# Fitting a nanobody to the helical face of a RidA family protein

How do you cover a surface full of charged side chains without paying too much to strip away their water? That was the problem at this site on a RidA family protein from Hyphomicrobiales, where acidic and basic residues lay beside nonpolar ones on a mostly helical face.

Target sequence: MNIQRINTRNLPHRGDSVTWNGCVHLSGIMPSDETVSIAEQTADVLREIEAQLANAGTSKAALISATVWLADLDRDFEGFNAVWRGWVDRDNLPARACVQAKLHGKGLLEIAAIAATPPV

Starting nanobody (VHH): QVQLQESGGGLVQPGGSLRLSCAASGSPVSIYSMGWYRQPPGKQREWVATIFDSGTIIYADSVKGRFAISRDNAKNTVYLQMNDLKPEDTAVYYCNAYLNFESSWGQGTQVTVSS

All structures and binding outcomes here came from evaluating computer models, and none was measured. Numbering is sequential along each chain and follows no antibody scheme. Each round mutated the best binder so far, called the template.

## Round 1: I to V at position 58

The binder's I58, in CDR2, rested against target A43, G86 and W87. Taken alone, the valine variant was predicted to bind far less tightly than the template.

No reliable binding arrangement emerged. Valine is one carbon shorter, so it may have left this nonpolar patch underfilled.

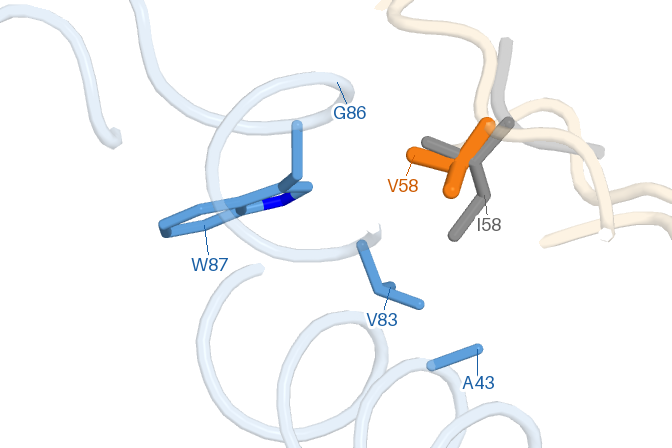
I to V at position 58, with the old side chain gray, the new one orange, and target A43, V83, G86 and W87 blue. These views use one predicted model apiece and draw its polar contacts as dashes; the discussion ignores those that don't recur across predictions.

## Round 2: I to V at position 58, F to G at position 101

The same valine was paired with glycine in place of CDR3's F101, whose ring lay against target R9, E48 and Q52. Introduced into this binder, the pair was a predicted setback for binding.

V58 touched target V83 instead of isoleucine's three partners, G101 only grazed target E50 and A51, and binder Q44 lost its hydrogen bond to target T35. Trimming two contact residues probably let the binder settle differently, though the contacts did not explain why this cost less than valine alone.

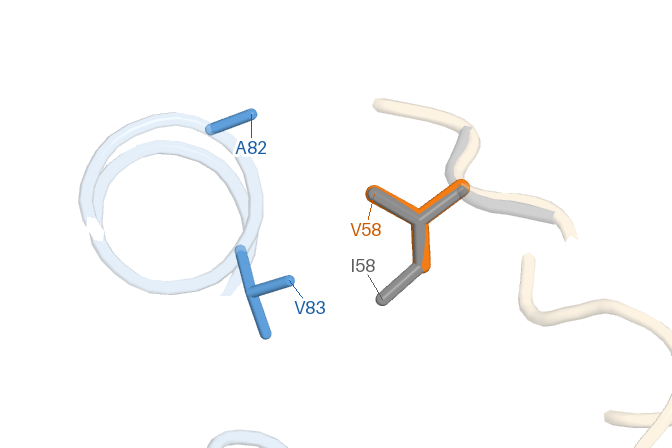
I to V at position 58 near target A82 and V83, with the old binder superimposed on the new pose.

## Round 3: T to Q at position 56

T56, in CDR2, hydrogen-bonded to target K60 and leaned on target W87. With glutamine there, the binder was expected to bind much worse.

The variant could not be placed with confidence. Threonine holds a hydroxyl and a methyl close to the backbone, and the longer, more flexible glutamine may have been unable to serve both neighbors.

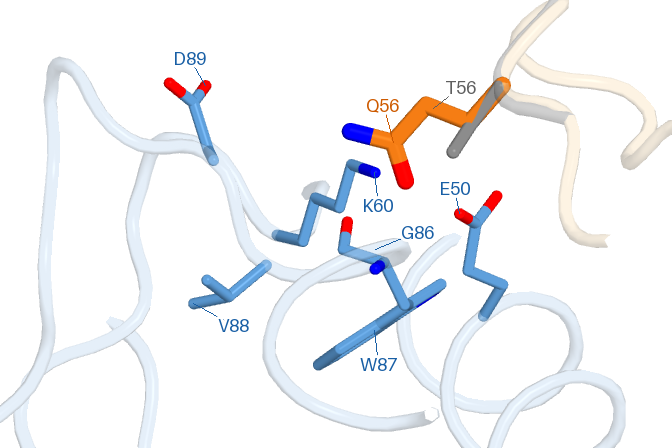
T to Q at position 56, overlaid on the template's pose near target E50, K60 and W87.

## Round 4: F to W at position 52

The ring of F52, in CDR2, sat among target L46, R47, E50 and W87. Compared with the template, tryptophan produced far looser predicted binding.

Modelling gave no trustworthy complex. Since aromatic character was preserved, the likely difficulty was fitting a larger double ring into the same space.

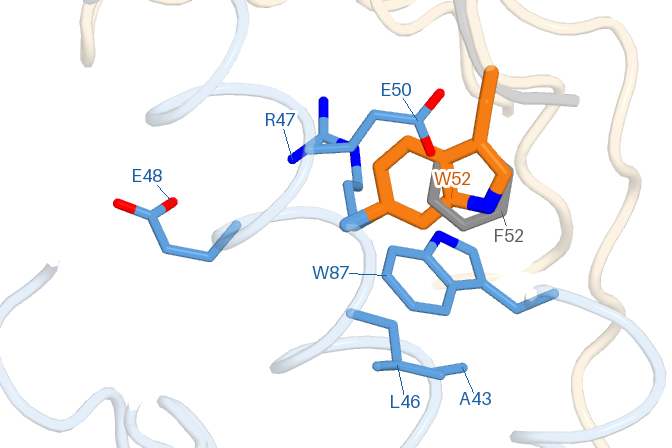
F to W at position 52 among target L46, R47, E50 and W87.

## Round 5: F to N at position 52

Here the phenyl ring contacting target L46, R47, E50 and W87 gave way to a small amide. With asparagine in place, the binder plausibly bound much worse, according to the prediction.

Again the placement was uncertain. Asparagine probably offered too little nonpolar surface, which together with round 4 suggested a need for phenylalanine's particular size and shape.

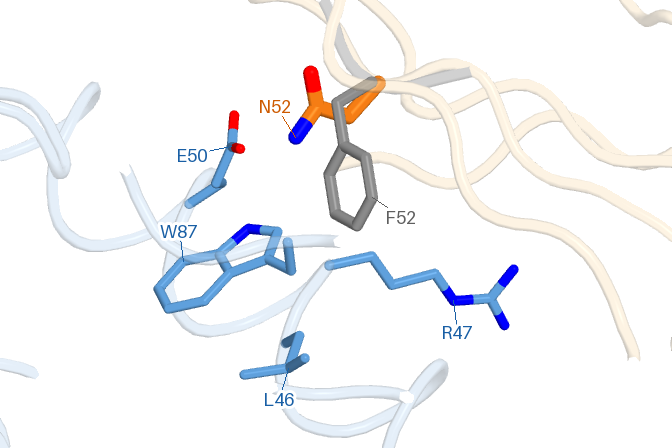
F to N at position 52, overlaid on the template's pose beside target L46, R47, E50 and W87.

## Round 6: I to V at position 58, F to L at position 101

Binder I58 covered target A43, G86 and W87, while F101 met target R9, E48 and Q52. Upon mutation of both, the complex was predicted to form far less readily.

There was no dependable structure to inspect. Valine alone had fared similarly, so little could be concluded about leucine.

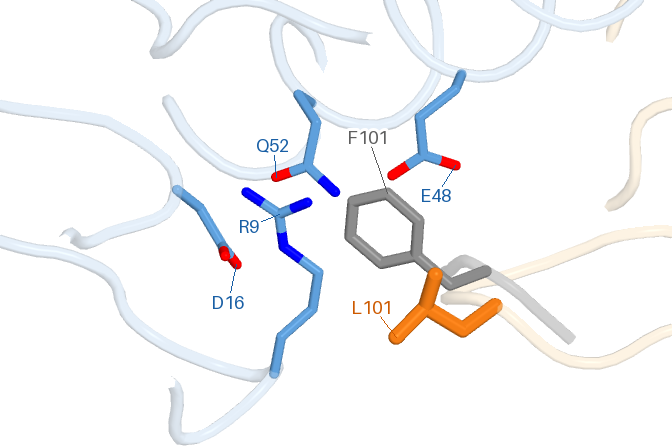
F to L at position 101, overlaid on the template's pose near target R9, D16, E48 and Q52.

## Round 7: F to R at position 101

The binder's F101 presented a nonpolar ring to three polar target residues, R9, E48 and Q52. On its own, the arginine variant was predicted to bind more tightly than the template.

R101 still lay against target R9 and E48, and it added salt bridges to target D16 and E48 and a hydrogen bond to target T8. Its hydrocarbon stem apparently stood in for the ring, while pairing with two acids outweighed the nearby positive charge of target R9. This variant became the template.

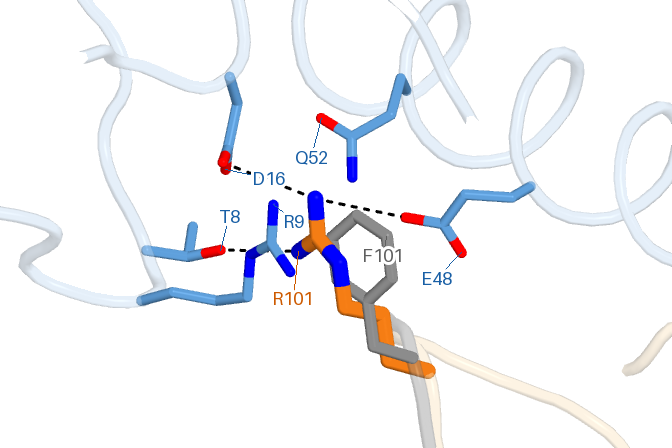
F to R at position 101 with target T8, R9, D16, E48 and Q52.

## Round 8: S to T at position 54

S54, in CDR2, hydrogen-bonded to target E50. Introduced into the new template, threonine was a large setback for predicted binding.

T54 kept that hydrogen bond, so the contacts did not explain the result.

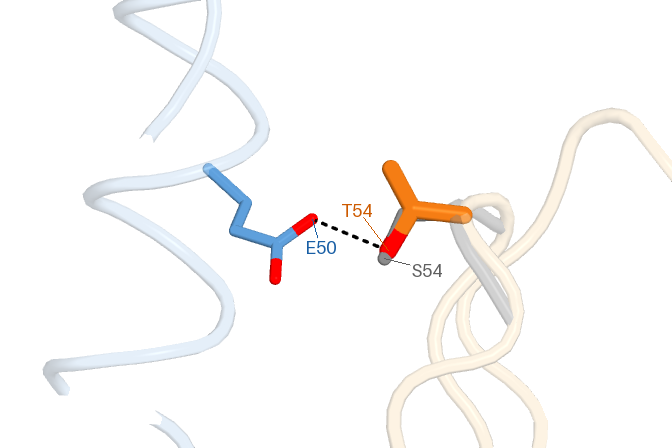
S to T at position 54 beside target E50.

## Round 9: R to S at position 101, S to V at position 103

In CDR3, R101 engaged target T8, R9, D16 and E48, whereas S103 only brushed target R47. With both mutations made, the binder was expected to bind far worse.

No convincing pose was found. Serine cannot form arginine's salt bridges, a reasonable explanation, but valine's share was not separated out.

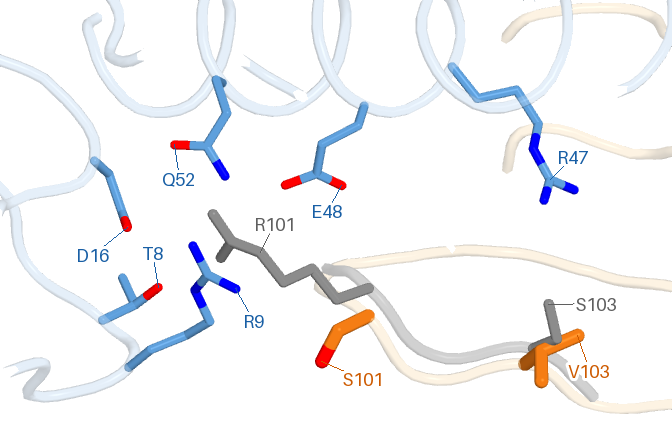
R to S at position 101 and S to V at position 103, overlaid on the template's pose near target D16, R47 and E48.

## Round 10: S to I at position 54, Y to D at position 98

Binder S54 hydrogen-bonded to target E50, and CDR3's Y98 lay on target R47 while hydrogen-bonding to target E48. Relative to the template, the double mutation produced much looser modelled binding.

The binder adopted a different pose, with I54 making no consistent contact and D98 forming a salt bridge to target R9. One new ion pair apparently could not make up for the original fit.

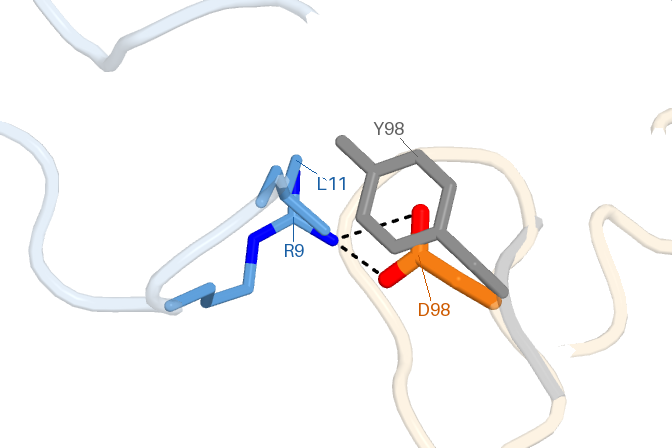
Y to D at position 98 near target R9 and L11, with the old binder superimposed on the new pose.

## Round 11: S to T at position 54, Y to L at position 98

The same binder residues changed again: S54, the partner of target E50, and Y98, the partner of target R47 and E48. With threonine and leucine in place, predicted binding was about the same as the template's.

The pose shifted. L98 rested on target E40 and D44, and T54 skimmed target R47 and E50. Binder W47 reached target A82, binder D53 formed a salt bridge with target R47, and binder T56 hydrogen-bonded to target E50. In exchange, binder S33 and Y37 let go of target R47, and binder Q44 of target T35.

These trades may have cancelled out, which would explain why threonine was tolerated here but not in round 8. The template stayed unchanged.

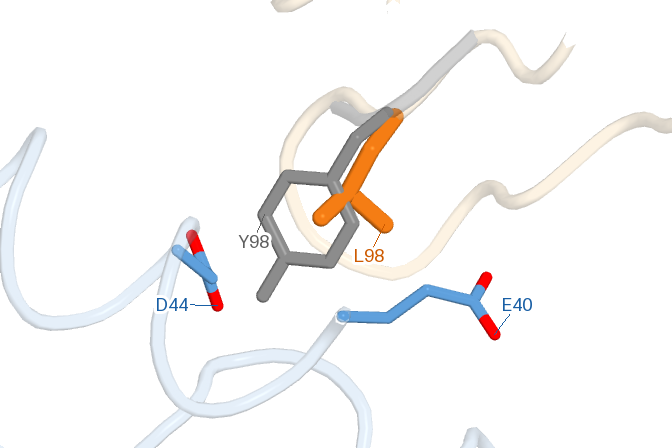
Y to L at position 98 near target E40 and D44, with the old binder superimposed on the new pose.

## Round 12: S to G at position 54, I to L at position 58

Within CDR2, S54 bonded to target E50, and I58 spanned target A43, G86 and W87. Introduced together, glycine and leucine were a setback for computed binding.

G54 hydrogen-bonded to target E50 through its backbone, and L58 kept target G86 and W87 but missed A43. Binder T50 lost contact with target R47, although binder N100 and the R101 backbone gained hydrogen bonds to target N55 and E48, respectively. Leucine's different branching or glycine's flexibility could have been responsible.

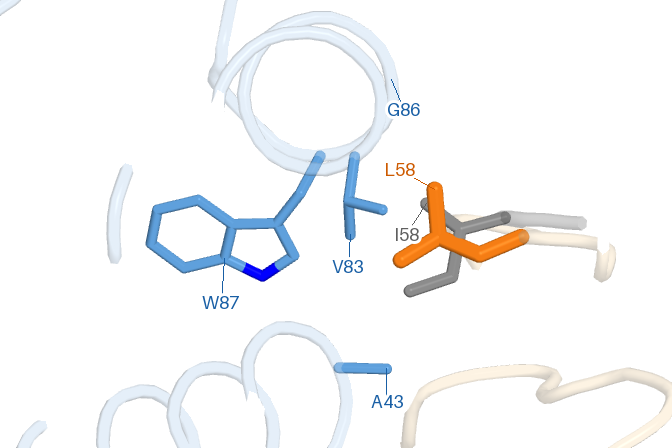
I to L at position 58 with target A43, V83, G86 and W87.

## Round 13: D to P at position 53, S to N at position 103

CDR2's D53 held a negative charge near target E50, and CDR3's S103 hardly reached target R47. With both mutations made, the binder was expected to bind better.

P53 made only glancing contact with target E50, while N103 hydrogen-bonded to target R47. The binder's S54 backbone also gained a hydrogen bond to target E50, its N100 gained one to target N55, and its Y98 settled against target E48.

Relief of charge repulsion, a stiffer loop and asparagine's longer reach could all have helped, but neither mutation was tested alone. Both joined R101 in the template.

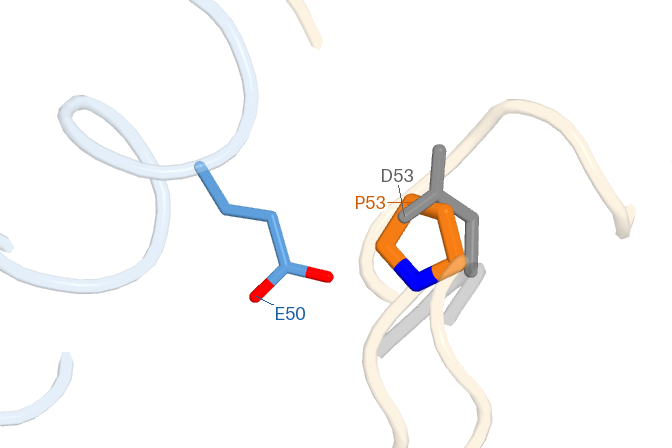
D to P at position 53 beside target E50.

## Round 14: F to L at position 52, S to R at position 54

Binder F52 nestled among target L46, R47, E50 and W87, and S54 now held target E50 by both backbone and side chain. Compared with the template, this pair produced far looser predicted binding.

The models yielded no reliable complex. Leucine may have lacked the ring's flat surface, and arginine, though complementary in charge to target E50, may have been too long.

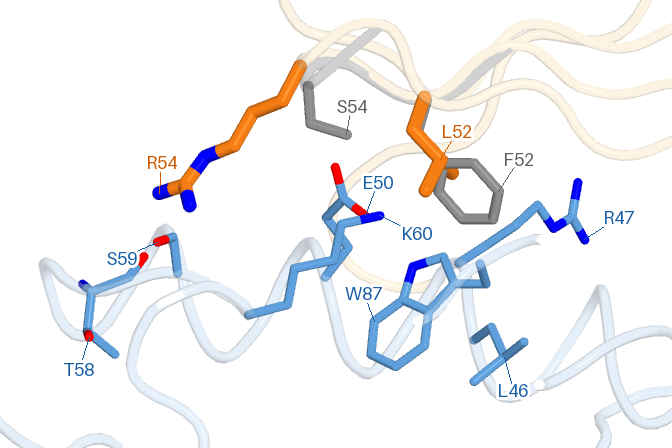
F to L at position 52 and S to R at position 54, overlaid on the template's pose near target L46, R47, E50, K60 and W87.

## Round 15: Y to D at position 98

The binder's Y98 lay across target R47 and E48 and hydrogen-bonded to the latter. With aspartate in place, the binder plausibly bound much worse, as modelled.

D98 formed a salt bridge with target R47 but sat near the like charge of target D44. Binder T50 gained a hydrogen bond to target R47, and R101 reached target M30 and S32. However, hydrogen bonds from binder Q44, the S54 backbone and N96 to target T35, E50 and R47, respectively, disappeared. Losing the ring and placing an acid beside an acid probably outweighed the gains.

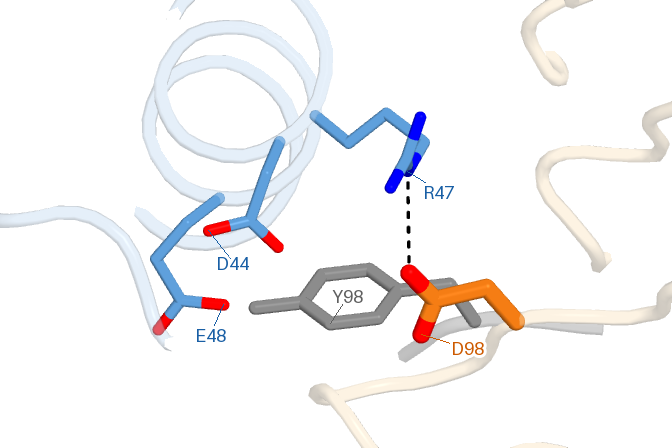
Y to D at position 98 with target D44, R47 and E48.

## Round 16: P to R at position 53, R to F at position 101

Binder P53 grazed target E50, while R101 contacted target T8 and R9 and bridged target D16 and E48. Upon the double mutation, the complex was predicted to form much less readily.

R53 merely brushed target E50, A51 and A54. F101 retained packing against target R9 and E48 and a backbone hydrogen bond to E48, but lost both salt bridges and the bond to target T8. Binder I58 also left target W87. Round 7 suggested that losing R101 mattered, though replacing proline may have added to the cost.

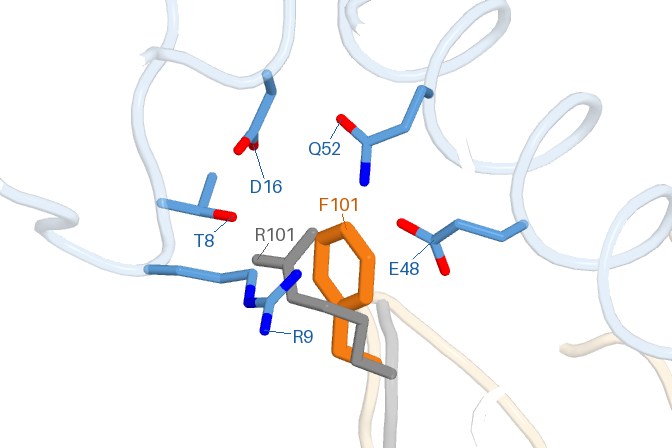
R to F at position 101 with target T8, R9, D16, E48 and Q52.

## Round 17: Y to E at position 98

Glutamate replaced the binder tyrosine that covered target R47 and E48. Taken alone, this variant was predicted to bind far less tightly than the template.

E98 paired with target R47 but approached both target D44 and E48, and the gains and losses elsewhere matched round 15. A longer acid seemingly faced the same repulsion.

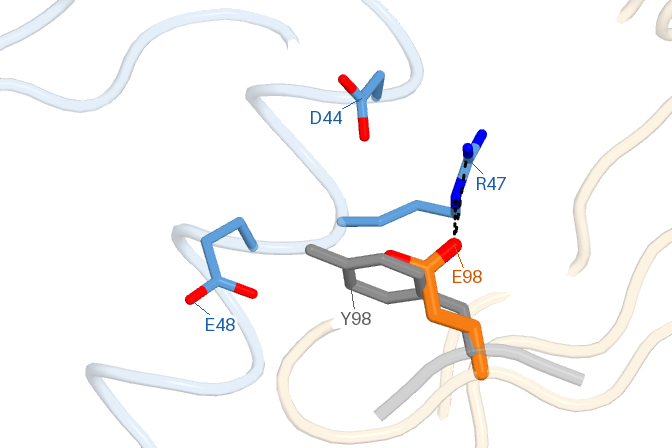
Y to E at position 98 with target D44, R47 and E48.

## The resulting binder

The best design came from round 13 and carried D to P at position 53, F to R at position 101 and S to N at position 103. It was predicted to bind far better than the starting nanobody, with a confidently modelled interface.

Final sequence: QVQLQESGGGLVQPGGSLRLSCAASGSPVSIYSMGWYRQPPGKQREWVATIFPSGTIIYADSVKGRFAISRDNAKNTVYLQMNDLKPEDTAVYYCNAYLNRENSWGQGTQVTVSS

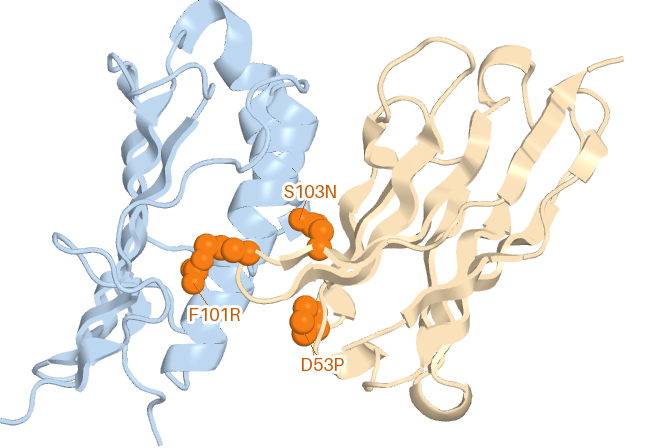
The whole final complex, with the target pale blue, the binder pale orange and the side chains that differ from the start as orange spheres.

## What this target wanted from a binder

The predictions favored a closely fitted CDR2: phenylalanine at 52, threonine at 56 and isoleucine at 58 around target W87, with serine at 54 bonding to target E50. Even conservative replacements there were usually costly.

In CDR3, they favored arginine at 101 to pair with target D16 and E48, and tyrosine at 98 to cover target R47 and E48. Leucine at 98 broke even, but alongside threonine at 54 and in a shifted pose. Proline at 53 and asparagine at 103 were favored as a pair.

Target R47 was the hub of the modelled interface, surrounded by binder S33, Y37, T50, F52, N96, Y98 and N103, all uncharged. The binder's framework contributed too, with Q44 bonding to target T35 and W47 covering target A39, E40 and A43, though neither was varied.

The predictions argued against resizing the CDR2 packing residues, giving up arginine at 101, or putting an acid at 98. Because target R47 was flanked by its own acidic neighbors, they favored meeting it from that position with a neutral ring and a hydrogen bond to the adjacent glutamate.